# Editing a nanobody against a helical bacterial protein

The surface covered by this nanobody was a leucine-rich patch formed by several helices, bordered by charged and polar side chains and the C-terminal tail. It belonged to the target, a cytoplasmic protein from Pseudomonadota, possibly a single domain of it. Every structure and binding outcome here was predicted, and nothing was measured.

Target sequence: MNDFDADALKRLVTVTMPFGKHKGTVIADLPGNYLNWFAREGFPPGQIGALLALMHELDHNGLSHLLRPLRGRT

Starting nanobody: QVQLVESGGGMVQPGGSLRLSCAASGFVFSGALMSWVRRAPGKGPEWVSTINPYDGAANYADSVKGRFTISRDNAKNTLYLQMNSLKPEDTALYYCAAIDAVRLRLHWGQGTQVTVSS

Structure prediction before any mutation:
Amino acid sequence: MNDFDADALKRLVTVTMPFGKHKGTVIADLPGNYLNWFAREGFPPGQIGALLALMHELDHNGLSHLLRPLRGRT
Amino acid sequence: QVQLVESGGGMVQPGGSLRLSCAASGFVFSGALMSWVRRAPGKGPEWVSTINPYDGAANYADSVKGRFTISRDNAKNTLYLQMNSLKPEDTALYYCAAIDAVRLRLHWGQGTQVTVSS
């Protein structure tokens, strides 16, 4: 088992939605109402569901700014 | 079990300085996105600063830029916030927050109180 996935958090700002209305949109850029829909209906299993749940928690608490350093320098 | 324990808060006069510490355990600290978040009386959480686990880049809220410095020591599993030129509006409960790269979860400490008053 590796110690940790060094790129795990970067996936919030690099992985795109693989299906649905917002297919192709980066997880961290998904609209709050779409994330809320998953929170009500259930998050998908696996890594995509874990990323969506984390993003929902950040967005719901108004803490999306925590991700700014992961988006890199302009 | 995940623990985040903040310390270093206290009462200071305006213009003073404090250094906050956050001792972390129970998760992979070196890969975590570490942040300071504060909650002033009667208000919701306000993001203060975040340090990138990959390159060490720091970002700050406009209200604290130039006065606060976030840093981390991976060998000690400790996050720091150096707060200079403190103002009464900096009075708040300061929380250490971690985005855990393994669990993909947000963790919070109990907070440390900072009070800036004449």

In the starting model, the binder's Leu33 in CDR1 and Ile99 in CDR3 met the leucine patch, both touching target Leu66. CDR2 gathered around target Pro69, while framework residues Val37 and Trp108 covered target Leu63. Each variant was made from, and compared with, the parent sequence, meaning the best design up to that point.

## The binder's loops around the leucine patch

The variant with Ala101Tyr and Leu106Asn, both in CDR3, was a far poorer predicted binder. Ala101 had rested against target Leu9, and Leu106 against target Glu57. The variant could not be placed reliably, so crowding by tyrosine and the loss of leucine's nonpolar surface were only possible explanations.

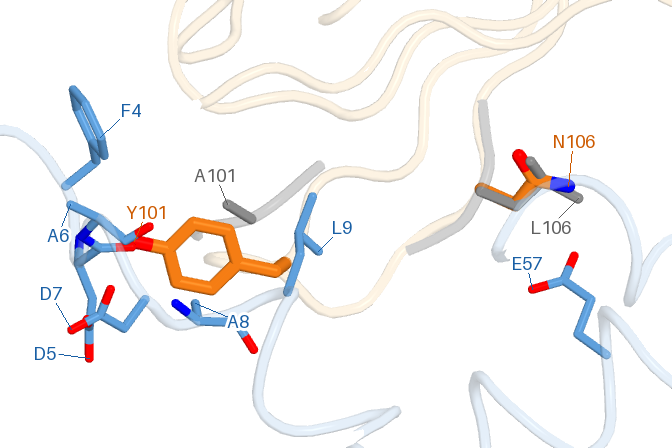
Ala101Tyr and Leu106Asn are overlaid on the earlier pose, with old side chains gray, new ones orange, and target residues, including Leu9 and Glu57, blue. Dashes in these pictures mark polar contacts in a single prediction; a bond that most other predictions lack is treated as absent in the text.

Gly31Leu in CDR1 with Arg105Lys in CDR3 scored about level with the parent sequence. Glycine had grazed target Phe4 and Leu9, and arginine target Leu54 and Glu57; their replacements grazed only Leu9 and Leu54, respectively. The binder's Val28 also lost contact with target Phe4, at no apparent net cost.

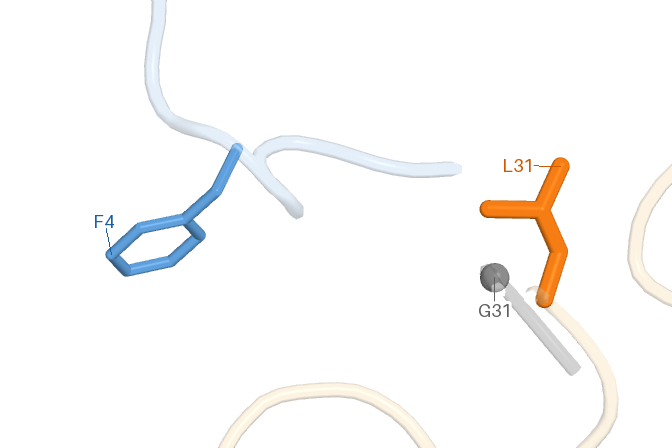
Gly31Leu is shown with target Phe4.

With Tyr54Glu in CDR2 and Ala101Trp in CDR3, the modelled interaction became much weaker. Tyr54 had hydrogen-bonded to the backbone of target Ala6 and Leu9 and lain against both, as well as Lys10 and Leu70. No dependable pose emerged. A charge near this mostly nonpolar surface, or a bulky ring where Ala101 met target Leu9, could have been responsible.

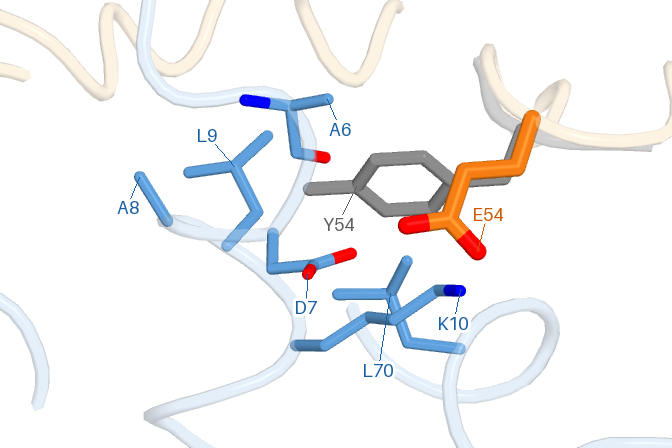
Tyr54Glu is overlaid on the earlier pose near target Ala6, Leu9, Lys10 and Leu70.

Gly31Leu alone left the prediction essentially unchanged. Like glycine, leucine only brushed target Phe4 and Leu9, suggesting that it found no pocket to fill. Elsewhere, the backbone of the binder's Tyr60 gained a hydrogen bond to target Arg68, while Val28 again left target Phe4.

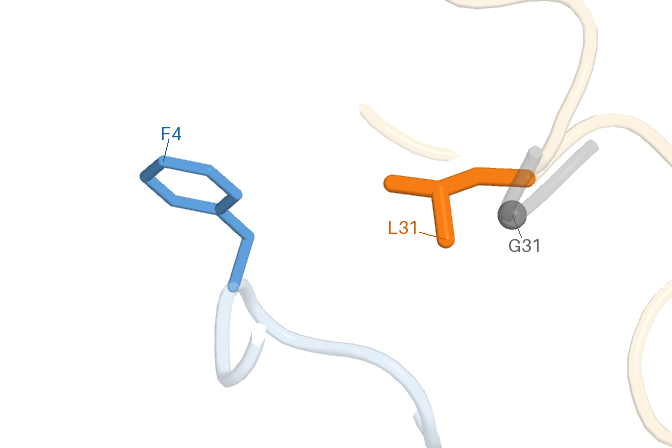
The single edit Gly31Leu appears beside target Phe4.

Ala57Ser and Ala58Thr in CDR2 came out about even in the prediction. Ala57 had lightly touched target Pro69 and Arg73, and serine kept only the former, while position 58 made no lasting contact in either form. The new hydroxyls found no target partner, and the binder's Thr50 lost its packing against target Leu66.

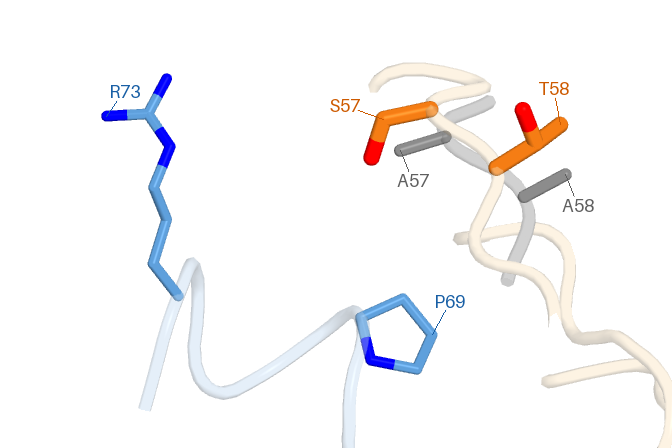
Ala57Ser and Ala58Thr are shown with target Pro69 and Arg73.

Leu33Lys in CDR1 with Asp55Glu in CDR2 scored far below the parent sequence. Leu33 had nestled against target Leu66 and Leu70, whereas Asp55 had no persistent contact. Burying a charge among leucines is costly, which made lysine the likelier cause, although the edits were not separated and the variant's pose was uncertain.

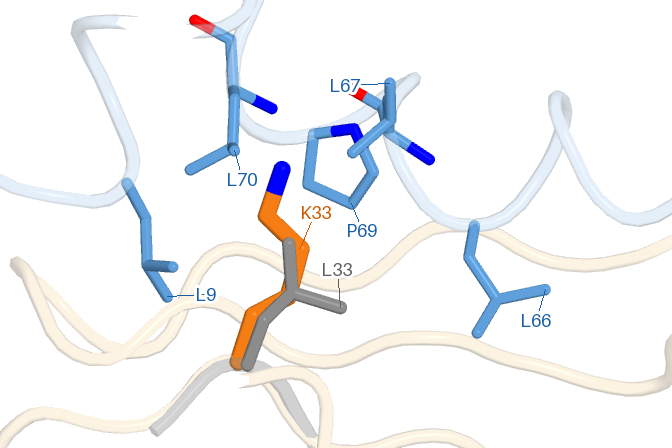
Leu33Lys is overlaid on the earlier pose near target Leu9, Leu66 and Leu70.

The CDR2 pair Pro53Leu and Ala57Ile made little difference to predicted binding. Proline's faint contact with target Leu9 disappeared, as did alanine's with target Pro69 and Arg73. The backbone of the binder's Leu106 gained a hydrogen bond to target Glu57, but packing was lost elsewhere, including that of Leu33 against target Leu70. The starting design remained the parent sequence.

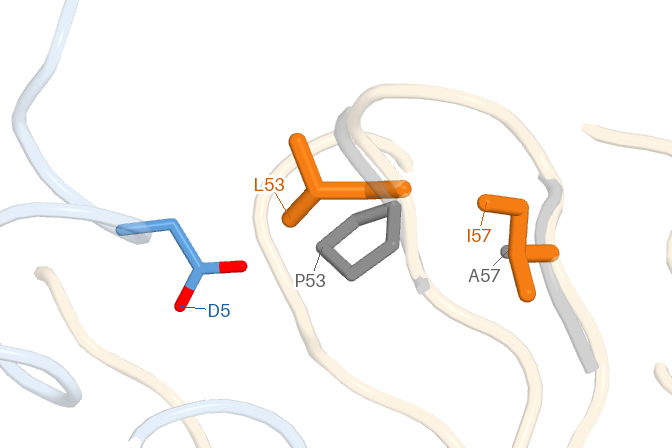
Pro53Leu and Ala57Ile are shown with target Asp5, the old binder overlaid on the new pose.

## CDR3, CDR1 and the neighboring helices

Leu104Trp in CDR3 gave a better predicted binder. Leucine had contacted target Leu54, whereas tryptophan reached target Arg11, Leu12, Gln47 and Leu51. Its broad ring probably helped by spanning two helices, meeting both leucines and the nonpolar stems of the polar side chains.

Other binder contacts also changed. Pro45 settled against target Asn61 and Leu63, and Pro53 against target Leu9. Val28 and Leu33 lost their packing against target Phe4 and Leu66, respectively, and Asn52 lost its hydrogen bond to the backbone of target Pro69. Leu104Trp was carried forward.

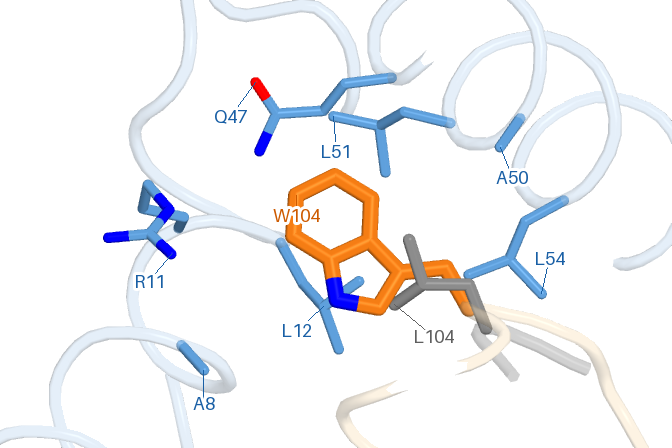
Leu104Trp is shown among target Arg11, Leu12, Gln47, Leu51 and Leu54.

Gly31Asn in CDR1 scored about the same as this new parent sequence. Where glycine had skimmed target Leu9, asparagine touched and hydrogen-bonded to target Asp5, while the binder's Pro45 lost target Asn61. An exposed hydrogen bond may add little because it replaces bonds to water. The edit was not kept.

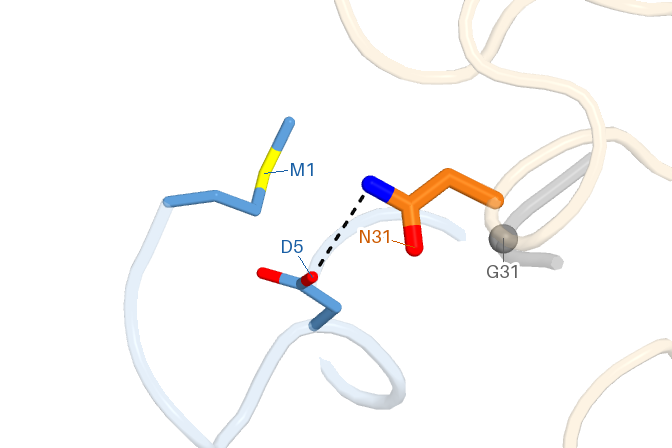
Gly31Asn appears with target Met1 and Asp5.

Leu106Trp in CDR3 came out far behind in the prediction. Leucine had lain along target Glu57, and the variant had no trustworthy pose. Unlike position 104, this site may have lacked room for a large ring.

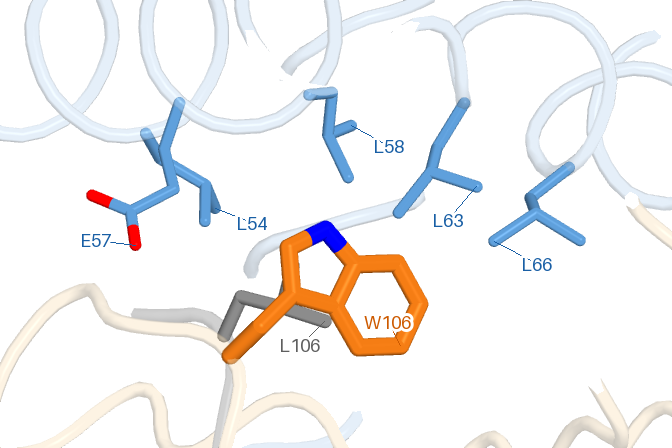
Leu106Trp is shown near target Leu54, Glu57, Leu58 and Leu63.

## CDR2 and the target's C-terminal end

With Asn52Ile and Tyr54Val in CDR2, the modelled interaction got stronger. Asn52 by then only skirted target Pro69 and Leu70, and isoleucine packed against both. Valine made no stable contact, giving up tyrosine's hydrogen bond to the backbone of target Asp5 and its packing against target Asp5, Ala6 and Leu9. The binder's Leu33 also traded target Leu67 for Leu66. A better nonpolar match at position 52 was a plausible reason, but neither edit was tested alone. Both joined the parent sequence.

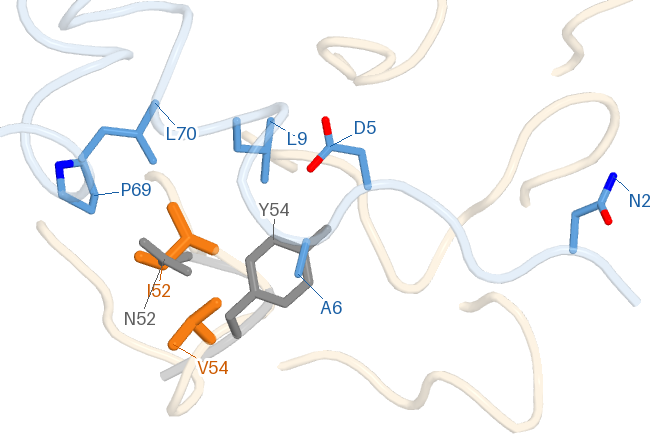
Asn52Ile and Tyr54Val are shown with target Asp5, Ala6, Leu9, Pro69 and Leu70.

Asn59Ala in CDR2 with Val102Lys in CDR3 came out ahead in the prediction. Alanine kept asparagine's contacts with target Arg68 and Pro69 and added Thr74, whose backbone now hydrogen-bonded to that of the binder's Tyr60. The smaller side chain may have let the tail approach. Val102 had lacked a regular partner, while Lys102 hydrogen-bonded to target Gln47 through its own backbone, so the contacts showed no role for its charge. Both edits were kept, their separate contributions unknown.

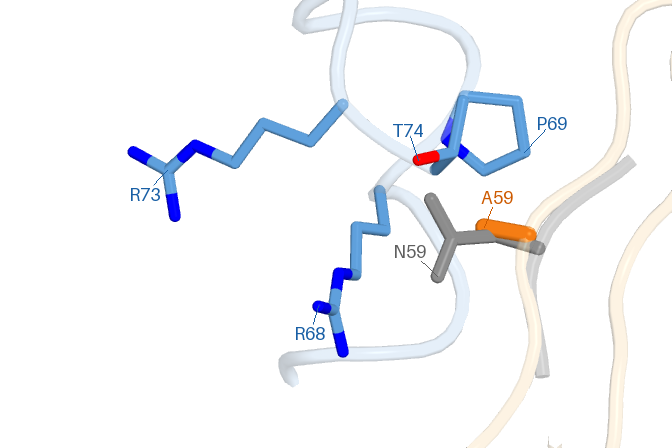
Asn59Ala is shown with target Arg68, Pro69, Arg73 and Thr74.

## The center of the interface around target Leu66

Pro53Glu in CDR2 with Ile99Ala in CDR3 made a much poorer predicted binder. Glutamate lost proline's contact with target Leu9, and alanine touched that leucine instead of target Leu54 and Leu66. The pose shifted, gaining contacts with target Asn2 and Phe4 but losing those with Thr74, along with the packing of the binder's Ile52 against target Leu70. The new peripheral contacts apparently could not replace the central ones.

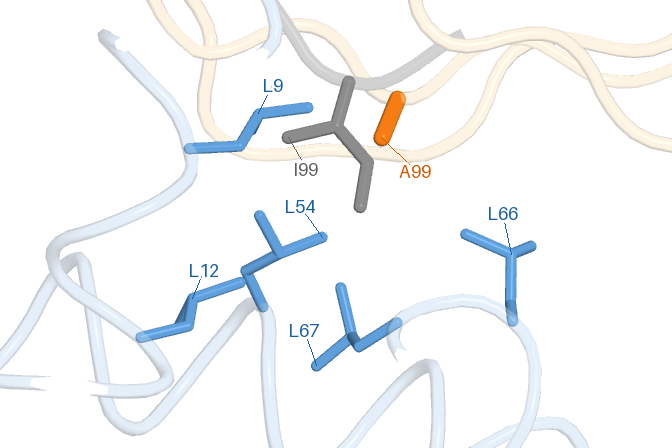
Ile99Ala appears among target Leu9, Leu54 and Leu66.

Leu33Ile in CDR1 scored far below the parent sequence. Isoleucine kept target Leu70 but exchanged Leu66 for Leu9. Although CDR3 gained contacts with target Asp5, Ala8 and Ala50, the binder's Pro53 lost target Leu9, and Ala59 and Tyr60 lost target Thr74. Since leucine and isoleucine are equal in size and both nonpolar, the position of the branch seemed to matter.

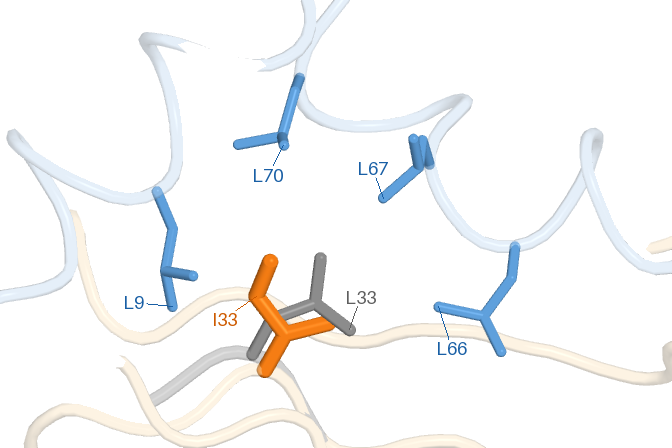
Leu33Ile is shown with target Leu9, Leu66, Leu67 and Leu70.

Thr50Tyr and Ala59Tyr in CDR2 greatly weakened the modelled interaction. Thr50 had hydrogen-bonded to the backbone of target Leu66 and sat against it and Pro69, while Ala59 had touched target Arg68, Pro69 and Thr74. The rings may have overfilled this space, but there was no reliable pose to confirm it.

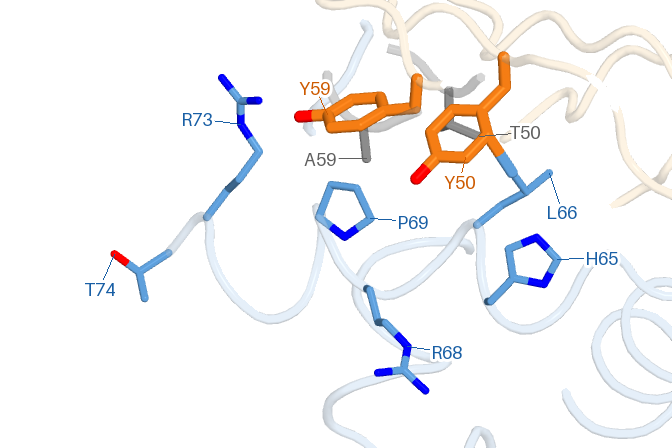
Thr50Tyr and Ala59Tyr are shown near target Leu66, Arg68, Pro69 and Thr74.

The CDR3 variant with Ile99Val and Leu106Lys fell far behind in the prediction. Valine shortened the side chain that had bridged target Leu54 and Leu66, and lysine replaced the leucine against target Glu57. The model could not settle on a pose. Any attraction between lysine and glutamate was presumably too small to offset lost packing.

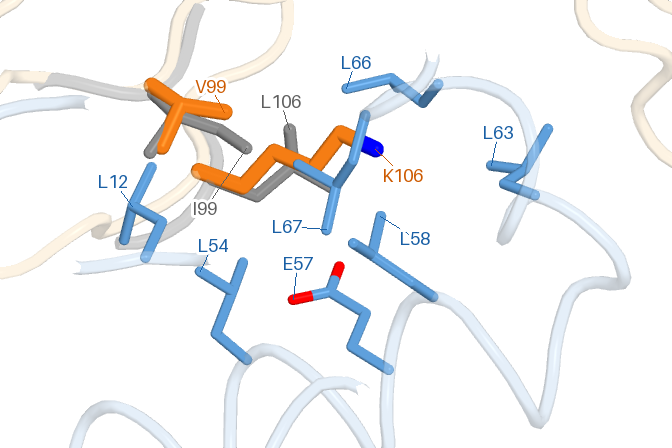
Ile99Val and Leu106Lys are overlaid on the earlier pose near target Leu54, Glu57 and Leu66.

Thr50Asn with Pro53Ser, both in CDR2, was a far poorer predicted binder. Threonine had combined a hydrogen bond with packing at target Leu66, and proline had covered target Leu9. The variant's placement was uncertain, though both edits removed nonpolar surface and serine may also have loosened the loop.

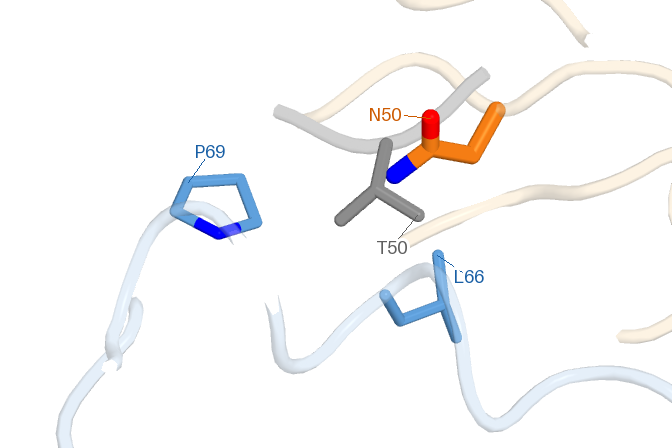
Thr50Asn is shown with target Leu66 and Pro69.

## The whole interface

The best design carried Asn52Ile, Tyr54Val, Asn59Ala, Val102Lys and Leu104Trp. It was a far better predicted binder than the starting nanobody, with a confidently modelled interface in which Val54 now touched target Ala6.

Final nanobody: QVQLVESGGGMVQPGGSLRLSCAASGFVFSGALMSWVRRAPGKGPEWVSTIIPVDGAAAYADSVKGRFTISRDNAKNTLYLQMNSLKPEDTALYYCAAIDAKRWRLHWGQGTQVTVSS

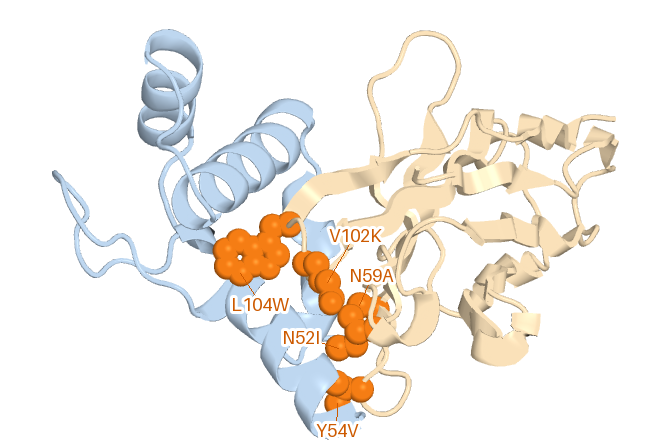
The final complex shows the target in pale blue and the binder in pale orange, with side chains that differ from the start as orange spheres.

The predictions favored a closely fitted, largely nonpolar binder center: Leu33 and Ile99 against the target's leucines, Thr50 bonded to the backbone of target Leu66, Pro53 and a small Ala101 over target Leu9, and Leu106 along target Glu57. Framework residues Val37, Pro45, Trp47 and Trp108 extended this face. Around it, the predictions favored a broad aromatic at binder position 104 and, on evidence from paired edits, a branched nonpolar residue at 52 and a small one at 59.

They disfavored isoleucine at binder position 33 and tryptophan at 106, each tested alone. Pairs that put charge at 33, 53, 54 or 106, shortened Ile99, replaced Thr50 or enlarged Ala101 also fared badly, while edits at the lightly engaged positions 31, 57, 58 and 105 offered no predicted gain.